The target is the transcription antitermination protein RfaH from Pseudoalteromonas.

Target sequence: MINQRQWFVVYTKANCEKKLAEQVNKLQSGCEAFLPAIEKTKQWSDRVKVVTTPLFKSYVFVYIDGNEFQQLKRFAGFVSYIKFNNAPAVISPKEIEKIKRCVLHGHIVDVLTKRLVKGAAVEIISGSLKGYQGTLVERRSQKLVAVEVEGLEQSMVLTLPIELLKPVTEG

Starting minibinder sequence: DEELVERFREALREGQFAFNELVKDVEEEGDFSEEDQDQFYEFVVQYNEWGMELPNGPTPEQIEELVEQIRELLQ

Co-folded model of the target and the binder:
């Protein structure tokens, strides 16, 4: 029963996300690491470069069972599993799919903690992200949509045309 | 530095994700030794264990004890 694989969240040392994900993916058939990433422009002292940066810094999603759960603790860069309410946090497959679709189709510009997200509730009514709900937020006079990842208390901030959104009204 | 210590106190009172995010920010901005970075990771582990052991989270006294450890490290 507890040997079924589930999605857990690993907190890693800085800049060890990819290394840990690769170790998980090599562990056994059926294990999977998911490390969502976006491209950002970085300015170093004498140059500008586009780099691929983890979307949720220091967090790696891992699809593993109880044996693998113990094995990952010995991986380089592993710090801890994220835990709430006396248990490791578990992310549903639906939430994992939502992150994947947002990375592919949502033009993610930022990630915000939940407490910083304020605005009207909206639903995406067409396109590749149809059916997801979020919060309409404003930054630098631009309207954006913050889509929460349940169980992580973080939101992906997307650029979407306003015509793809409708308000979520009271029921 | 007392300003950073206060940021940690606020993050610890807020919750696990706020604390973890501030640790990441400090790691990216600071020129900390590998030993100092390892100490921050131990603080993350301690906070995570409170999530396993304490149904209502850490007490204010436990938070202040951790704040003092962080203050000591930042000196």
């Amino acid at each position: 029963m507890i040997n079924q694989r589930q999605w857990f969240v690993v907190y890693t040392k800085a800049n060890c996300e990819k290394k840990l994900a690769e170790q998980v993916n090599k562990l056994q058939s059926g294990c999977e690491a998911f490390l969502p990433a976006i491209e950002k422009t970085k300015q170093w002292s004498d140059r500008v470069k586009v780099v691929t940066t983890p979307l949720f810094k220091s967090y790696v999603f891992v699809y593993i069972d109880g044996n693998e759960f113990q094995q990952l603790k010995r991986f380089a860069g592993f710090v801890s599993y994220i835990k709430f309410n006396n248990a490791p946090a578990v992310i549903s497959p639906k939430e994992i799919e939502k992150i994947k679709r947002c990375v592919l189709h949502g033009h993610i510009v930022d990630v915000l903690t939940k407490r910083l997200v304020k605005g009207a509730a909206v639903e995406i009514i067409s396109g590749s992200l149809k059916g997801y709900q979020g919060t309409l937020v404003e930054r630098r006079s631009q309207k954006l949509v913050a889509v929460e990842v349940e169980g992580l208390e973080q939101s992906m901030v997307l650029t979407l045309p306003i015509e793809l959104l409708k308000p979520v009204t009271e029921g | 530095d007392e300003e950073l210590v206060e940021r940690f106190r606020e993050a610890l009172r807020e919750g696990q994700f706020a604390f973890n995010e501030l640790v990441k920010d400090v790691e990216e901005e600071g020129d900390f030794s590998e030993e100092d970075q390892d100490q921050f990771y131990e603080f993350v582990v301690q906070y995570n264990e409170w999530g396993m052991e304490l149904p209502n989270g850490p007490t204010p006294e436990q938070i202040e004890e951790l704040v003092e450890q962080i203050r000591e490290l930042l000196q």

All structures and binding outcomes here are computed predictions, with no experimental measurement behind them.

The first round makes two swaps in the binder, Q16E in helix 2 and L54N in a loop, and together they are predicted to strengthen binding greatly. The starting design has no reliable placement on the target, whereas this variant settles into one. Binder E16 rests against target I82 and hydrogen-bonds to the backbone of target K83, while the backbone of binder N54 bonds to target N86. Both positions meet the same target loop, and neither swap can be credited alone. The variant becomes the working design.

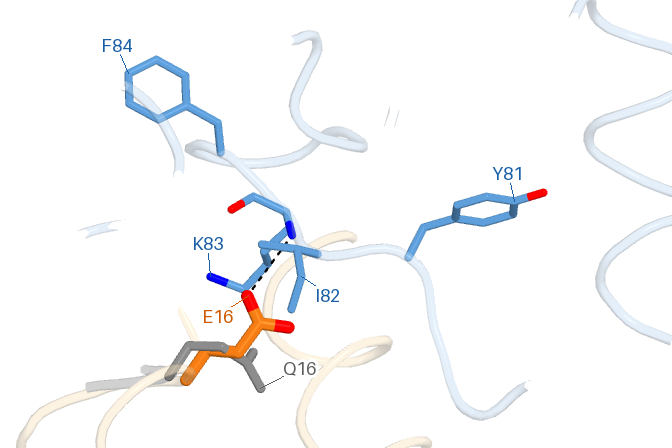
Q16E beside target Y81, I82, K83 and F84, with the old side chain in gray, the new one in orange and target residues in blue. Throughout, dashed lines are the polar contacts of just the one model drawn; only those that persist from model to model count as bonds in the text.

Round two combines K24N in helix 2 with G51D in helix 3, for a large predicted loss. In the working design, binder K24 lies against target Y11, K57 and S58 and bonds to the K57 backbone, while the backbone of binder G51 bonds to target N86. With both replaced, the binder can no longer be placed with confidence, and the pair is dropped.

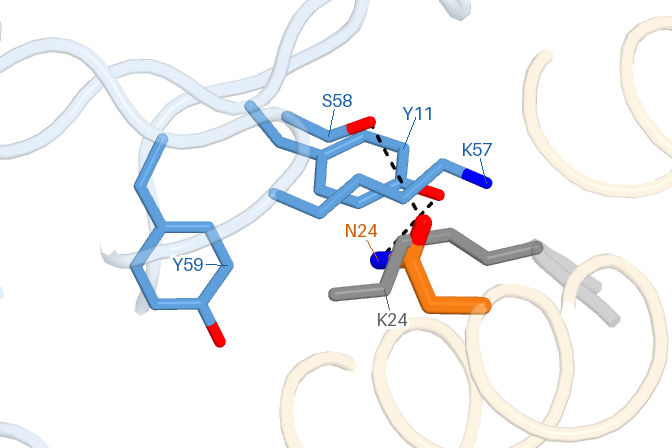
K24N with target Y11, K57, S58 and Y59.

Round three tries E16Q, K24N and G51D, which are predicted to weaken binding sharply. The binder shifts: Q16 now meets target V79, N24 bonds to target K57 and S58, and D51 forms a salt bridge with target K13. Meanwhile binder Y41 leaves target V79, and binder N48 and N54 lose their bonds to target Y81 and N86. The new salt bridge apparently cannot make up for the contacts surrendered along helix 3 and beyond.

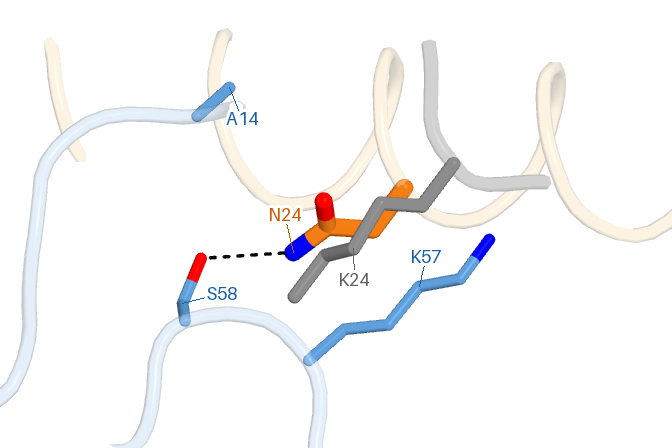
K24N with target A14, K57 and S58, the old binder overlaid on the new pose.

In round four, G51D alone brings a large predicted loss. No dependable pose remains where the glycine backbone had bonded to target N86. Having no side chain, glycine lets a helix approach its partner closely, so the likely difficulty is accommodating the bulk or charge of aspartate beside this target loop.

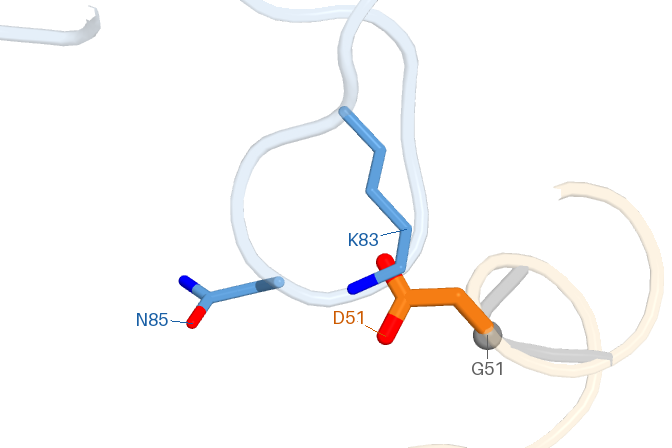
G51D with target K83 and N85, the variant overlaid on the earlier design's pose.

K24N alone, in round five, is also predicted to weaken binding greatly. The asparagine touches target K57 and bonds to target S58, but it lacks the lysine's contact with target Y11 and its bond to the K57 backbone, and the binder sits differently. In this sequence background, the shorter side chain seems unable to hold the original arrangement.

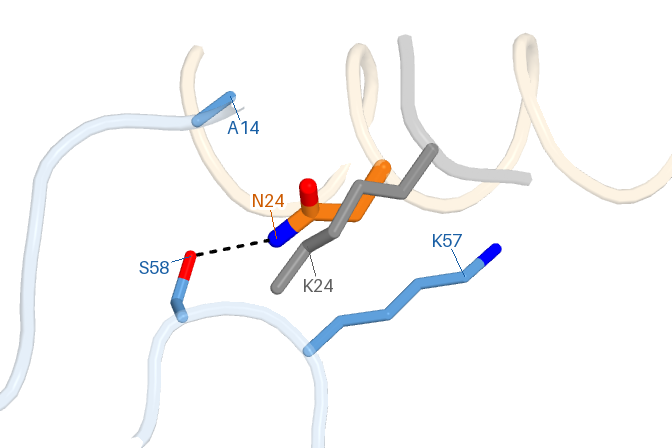
K24N near target A14, K57 and S58, with the old binder superimposed on the new pose.

Round six places D38P and Y41T in helix 3, and the predicted loss is large. Binder D38 had paired with target K13, while binder Y41 had lain against target K13 and V79 and bonded to the backbone of target A14. The variant has no trustworthy placement. Proline removes the charge and may distort the helix, and threonine lacks tyrosine's reach, so either could be responsible.

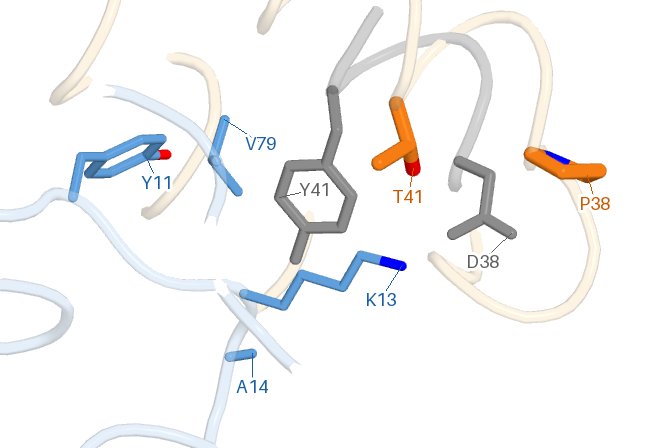
Y41T and D38P with target Y11, K13, A14 and V79, the variant overlaid on the earlier design's pose.

Round seven brings together E16Q, K24N and E27I, all in helix 2, and yields a predicted gain. Binder N24 now hydrogen-bonds to target Y11 and S58 and nestles against target Y11 and K57, and binder Y41 also reaches target Y11. Binder Q16 keeps only a glancing contact with target K83, binder G51 loses its bond to target N86, and I27 grazes target A14 just as the glutamate did.

K24N was costly alone, so its effect evidently depends on the accompanying swaps. Removing negative charge at positions 16 and 27 may help the helix settle, but the contacts do not establish this. All three swaps enter the working design.

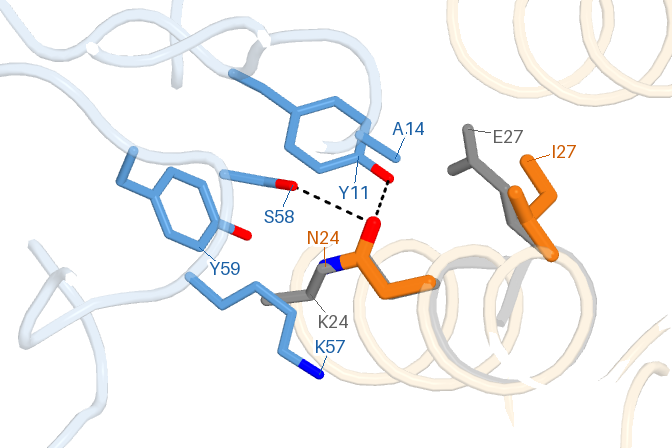
K24N and E27I with target Y11, A14, K57, S58 and Y59.

In round eight, Y41F is predicted to weaken binding greatly. The ring still lies against target Y11, K13 and V79, but the bond to the backbone of target A14 disappears with the hydroxyl. Binder N48 also loses its bond to the backbone of target Y81. The hydroxyl therefore seems to help position helix 3 in a way that ring packing alone cannot.

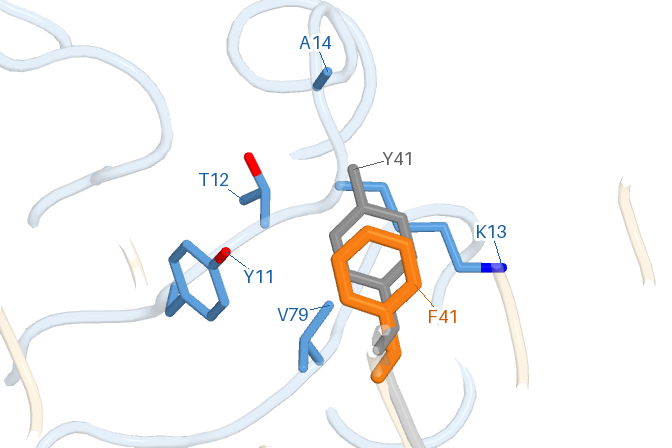
Y41F with target Y11, T12, K13, A14 and V79.

Round nine makes N20S in helix 2, at a large predicted loss. Binder N20 had pressed against target Y11, bonded to it through the backbone, and hydrogen-bonded to target Y59. Serine only brushes these residues and target K57. The binder shifts, with its N24 leaving target Y11 and its F17 trading target E153 for Q154. Serine is probably too small to support the helix here.

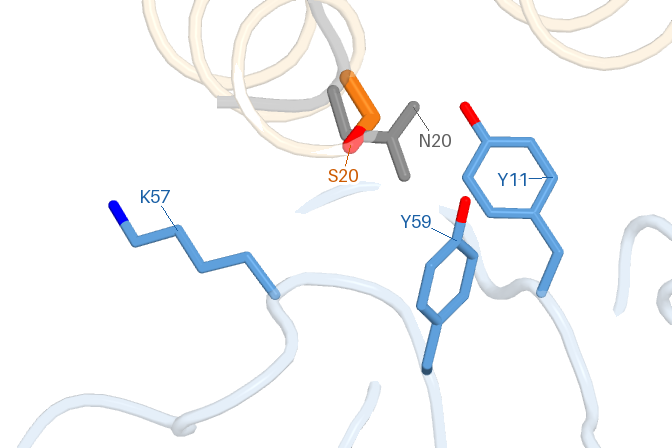
N20S with target Y11, K57 and Y59, the old binder overlaid on the new pose.

V44S, the helix 3 swap of round ten, leaves predicted binding essentially unchanged. Valine sits against target Y11 and V79, whereas serine scarcely reaches target Y11. This small hydrophobic contact appears to contribute little, although it lies within the interface. The working design keeps valine.

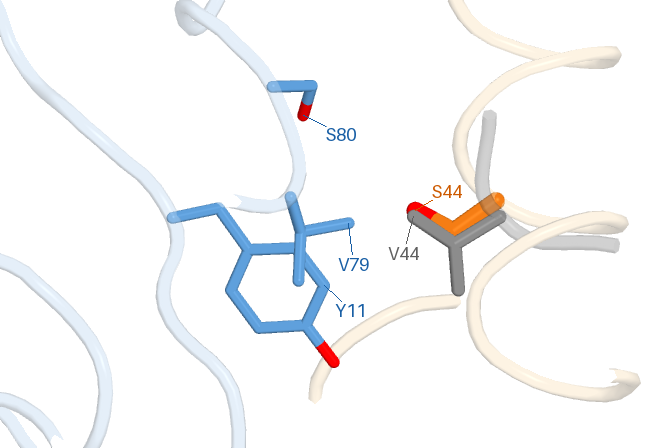
V44S with target Y11, V79 and S80.

Round eleven tries Y41D, and a large predicted loss follows. Aspartate bonds to target Y11 and touches target Y11 and K13, but gives up tyrosine's contacts with target V79 and A14. As the binder moves, its F17 leaves target I82 and L152 for target F56 and Q154. Binder D25 gains a salt bridge to target K57, while binder E14 loses one to target R115. A change in helix 3 thus rearranges contacts on the other helices.

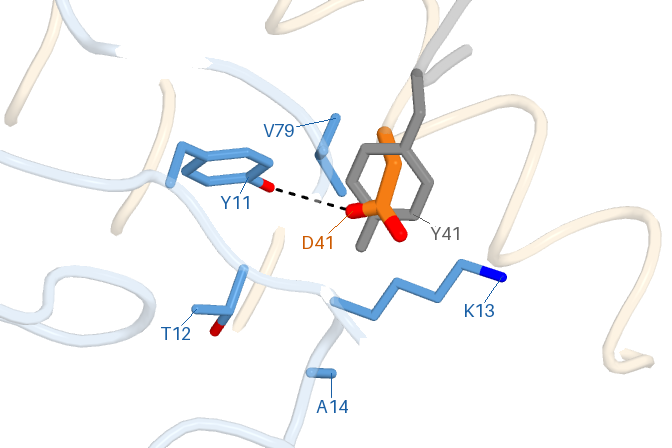
Y41D with target Y11, T12, K13, A14 and V79.

Y41N, in round twelve, is likewise predicted to weaken binding greatly. Of tyrosine's contacts, asparagine retains just a faint touch on target A14. The binder again shifts, separating its E14 from target R115 and its F17 from target I82 and L152. Since a neutral residue fares as aspartate does, the missing ring and reach are a likelier cause than charge.

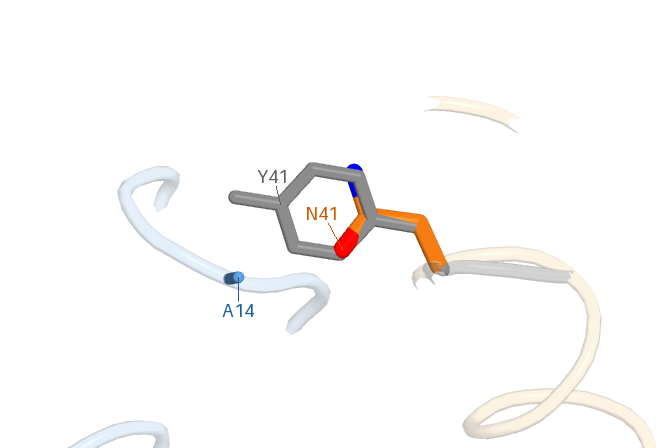
Y41N with target A14, the old binder overlaid on the new pose.

Round thirteen introduces N20F, which is predicted to strengthen binding. Phenylalanine gives up the hydrogen bond to target Y59, keeps the backbone bond and packing with target Y11, and extends to target I82. Binder Q16 now rests on target I82 and bonds to the backbone of target K83, and binder N48 gains a bond to target S80. Taken with the serine result, this suggests that filling the space between target Y11 and I82 matters more than the polar contact. F20 joins the working design.

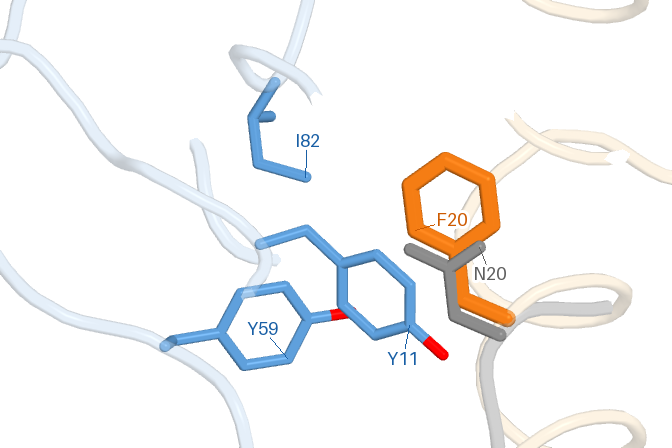
N20F with target Y11, Y59 and I82.

In round fourteen, the loop swap G57H makes no appreciable difference to predicted binding. Glycine has no lasting target contact, while histidine leans on target K83 and hydrogen-bonds to it. Binder E21 gains a bond to target T113, but binder M52 loses its packing against target N86. These changes may offset one another, and glycine stays.

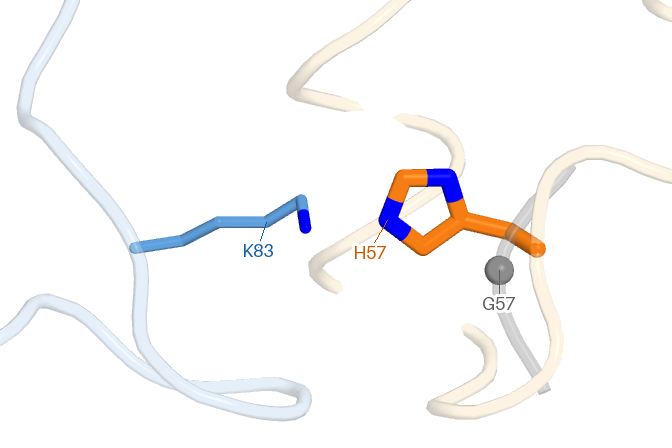
G57H with target K83.

Round fifteen combines I27S, V44I and N48S, for a predicted loss. Binder S27 loses the slight touch on target A14, and I44 meets target Y11 and V79 as valine did. Binder S48 still bonds to target S80 but no longer reaches target K83 or the backbone of target Y81. Binder V45 and G51 also lose contact with target V79 and N86, respectively. Shortening residue 48 is a plausible cause, though it is not tested separately.

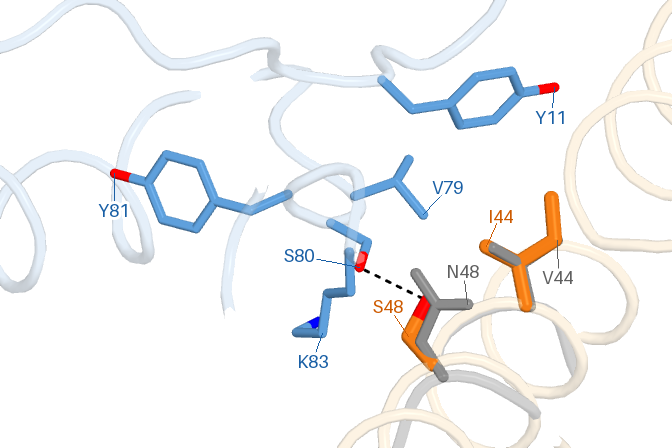
V44I and N48S with target Y11, V79, S80, Y81 and K83.

F20N and M52L, in round sixteen, are predicted to weaken binding. Binder N20 recovers its bond to target Y59 but loses target I82, and the Q16 and N48 contacts that arrived with phenylalanine vanish. In helix 3, the flexible M52 had stretched along target K83, N86, A87 and P88, of which the branched leucine touches only N86. Undoing N20F could account for the loss by itself, so the cost of M52L is uncertain.

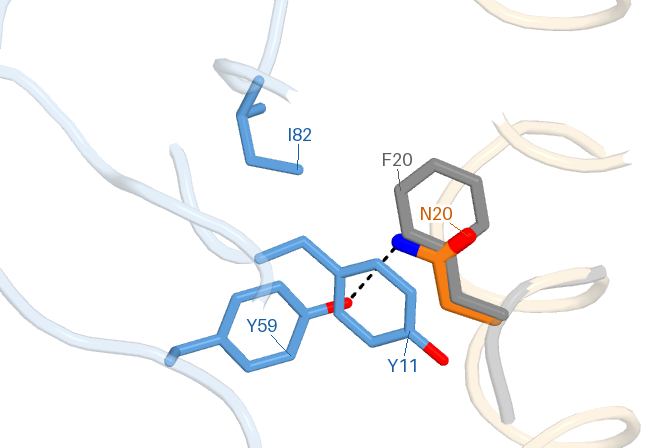
F20N with target Y11, Y59 and I82.

Round seventeen pairs E14Y in helix 1 with Y41D and gives a large predicted loss. The swaps remove both the acid that paired with target R115 and the tyrosine that engaged target Y11, K13, A14 and V79, and no reliable pose emerges. Y41D was already very costly alone, so little can be concluded about E14Y.

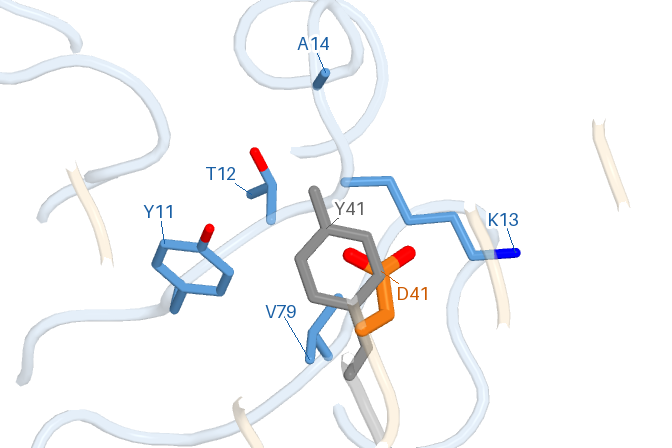
Y41D among target Y11, T12, K13, A14 and V79.

Round eighteen makes F20N, N24M and G51D, which together are predicted to weaken binding greatly. Binder N20 holds target Y11 but not I82. Binder M24 rests on target K57, without asparagine's bonds to target Y11 and S58, and binder D51 merely skims target N86. Binder N48 and N54 lose their bonds to target Y81 and N86, as in round three, which also contained G51D. Earlier rounds point to both F20N and G51D, leaving the share of N24M unresolved.

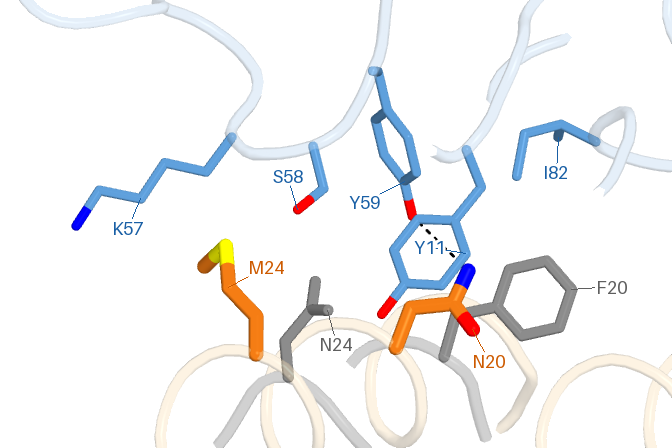
F20N and N24M with target Y11, K57, S58, Y59 and I82.

The best design overall is the working design from round thirteen. It differs from the start by N20F, K24N, E27I and L54N, with position 16 back at glutamine, and is predicted to bind far more strongly, with a confidently modelled interface.

Final sequence: DEELVERFREALREGQFAFFELVNDVIEEGDFSEEDQDQFYEFVVQYNEWGMENPNGPTPEQIEELVEQIRELLQ

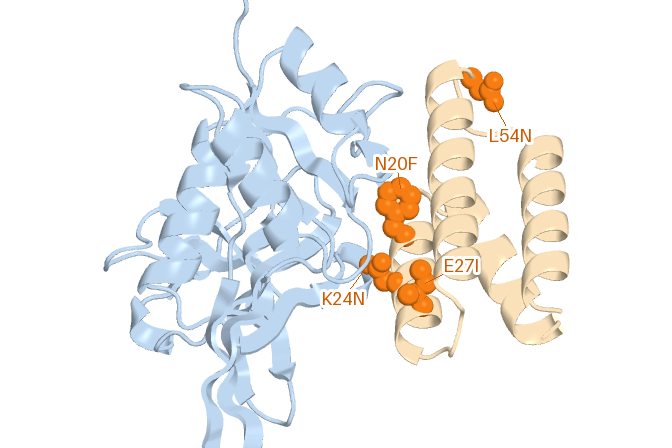
The whole final complex, with the target in pale blue, the binder in pale orange and side chains that differ from the start as orange spheres.

For this target, the predictions favor a binder whose helices 2 and 3 each bring an aromatic side chain to target Y11. Binder position 41 calls for tyrosine, with its ring against target Y11, K13 and V79 and its hydroxyl reaching the backbone of target A14. Position 20 does best with phenylalanine, which spans target Y11 and I82. Binder F17 and M52 extend the modelled packing, the former to target Y59, I82, L152 and E153 and the latter along the loop around target N86, though neither is varied alone.

Around this core, the favored design uses amides for hydrogen bonds: binder Q16 to target K83, N48 to target S80 and Y81, and N24 to target Y11 and S58. Asparagine at 24 is favored only in the company of Q16 and I27. Binder N54, which arrived as part of a large predicted gain, meets target N86 through its backbone. Acidic residues complement the target's basic ones, with binder E14 and E21 facing target R115, E28 facing target K57 and D38 facing target K13. Binder position 44 tolerates serine, and position 57 tolerates histidine.

The predictions argue against removing the hydroxyl or ring at binder position 41, shrinking position 20, or replacing the glycine at 51 with aspartate. They also disfavor trading the established pose for a new salt bridge or hydrogen bond, since every variant that shifts the binder carries a large predicted loss.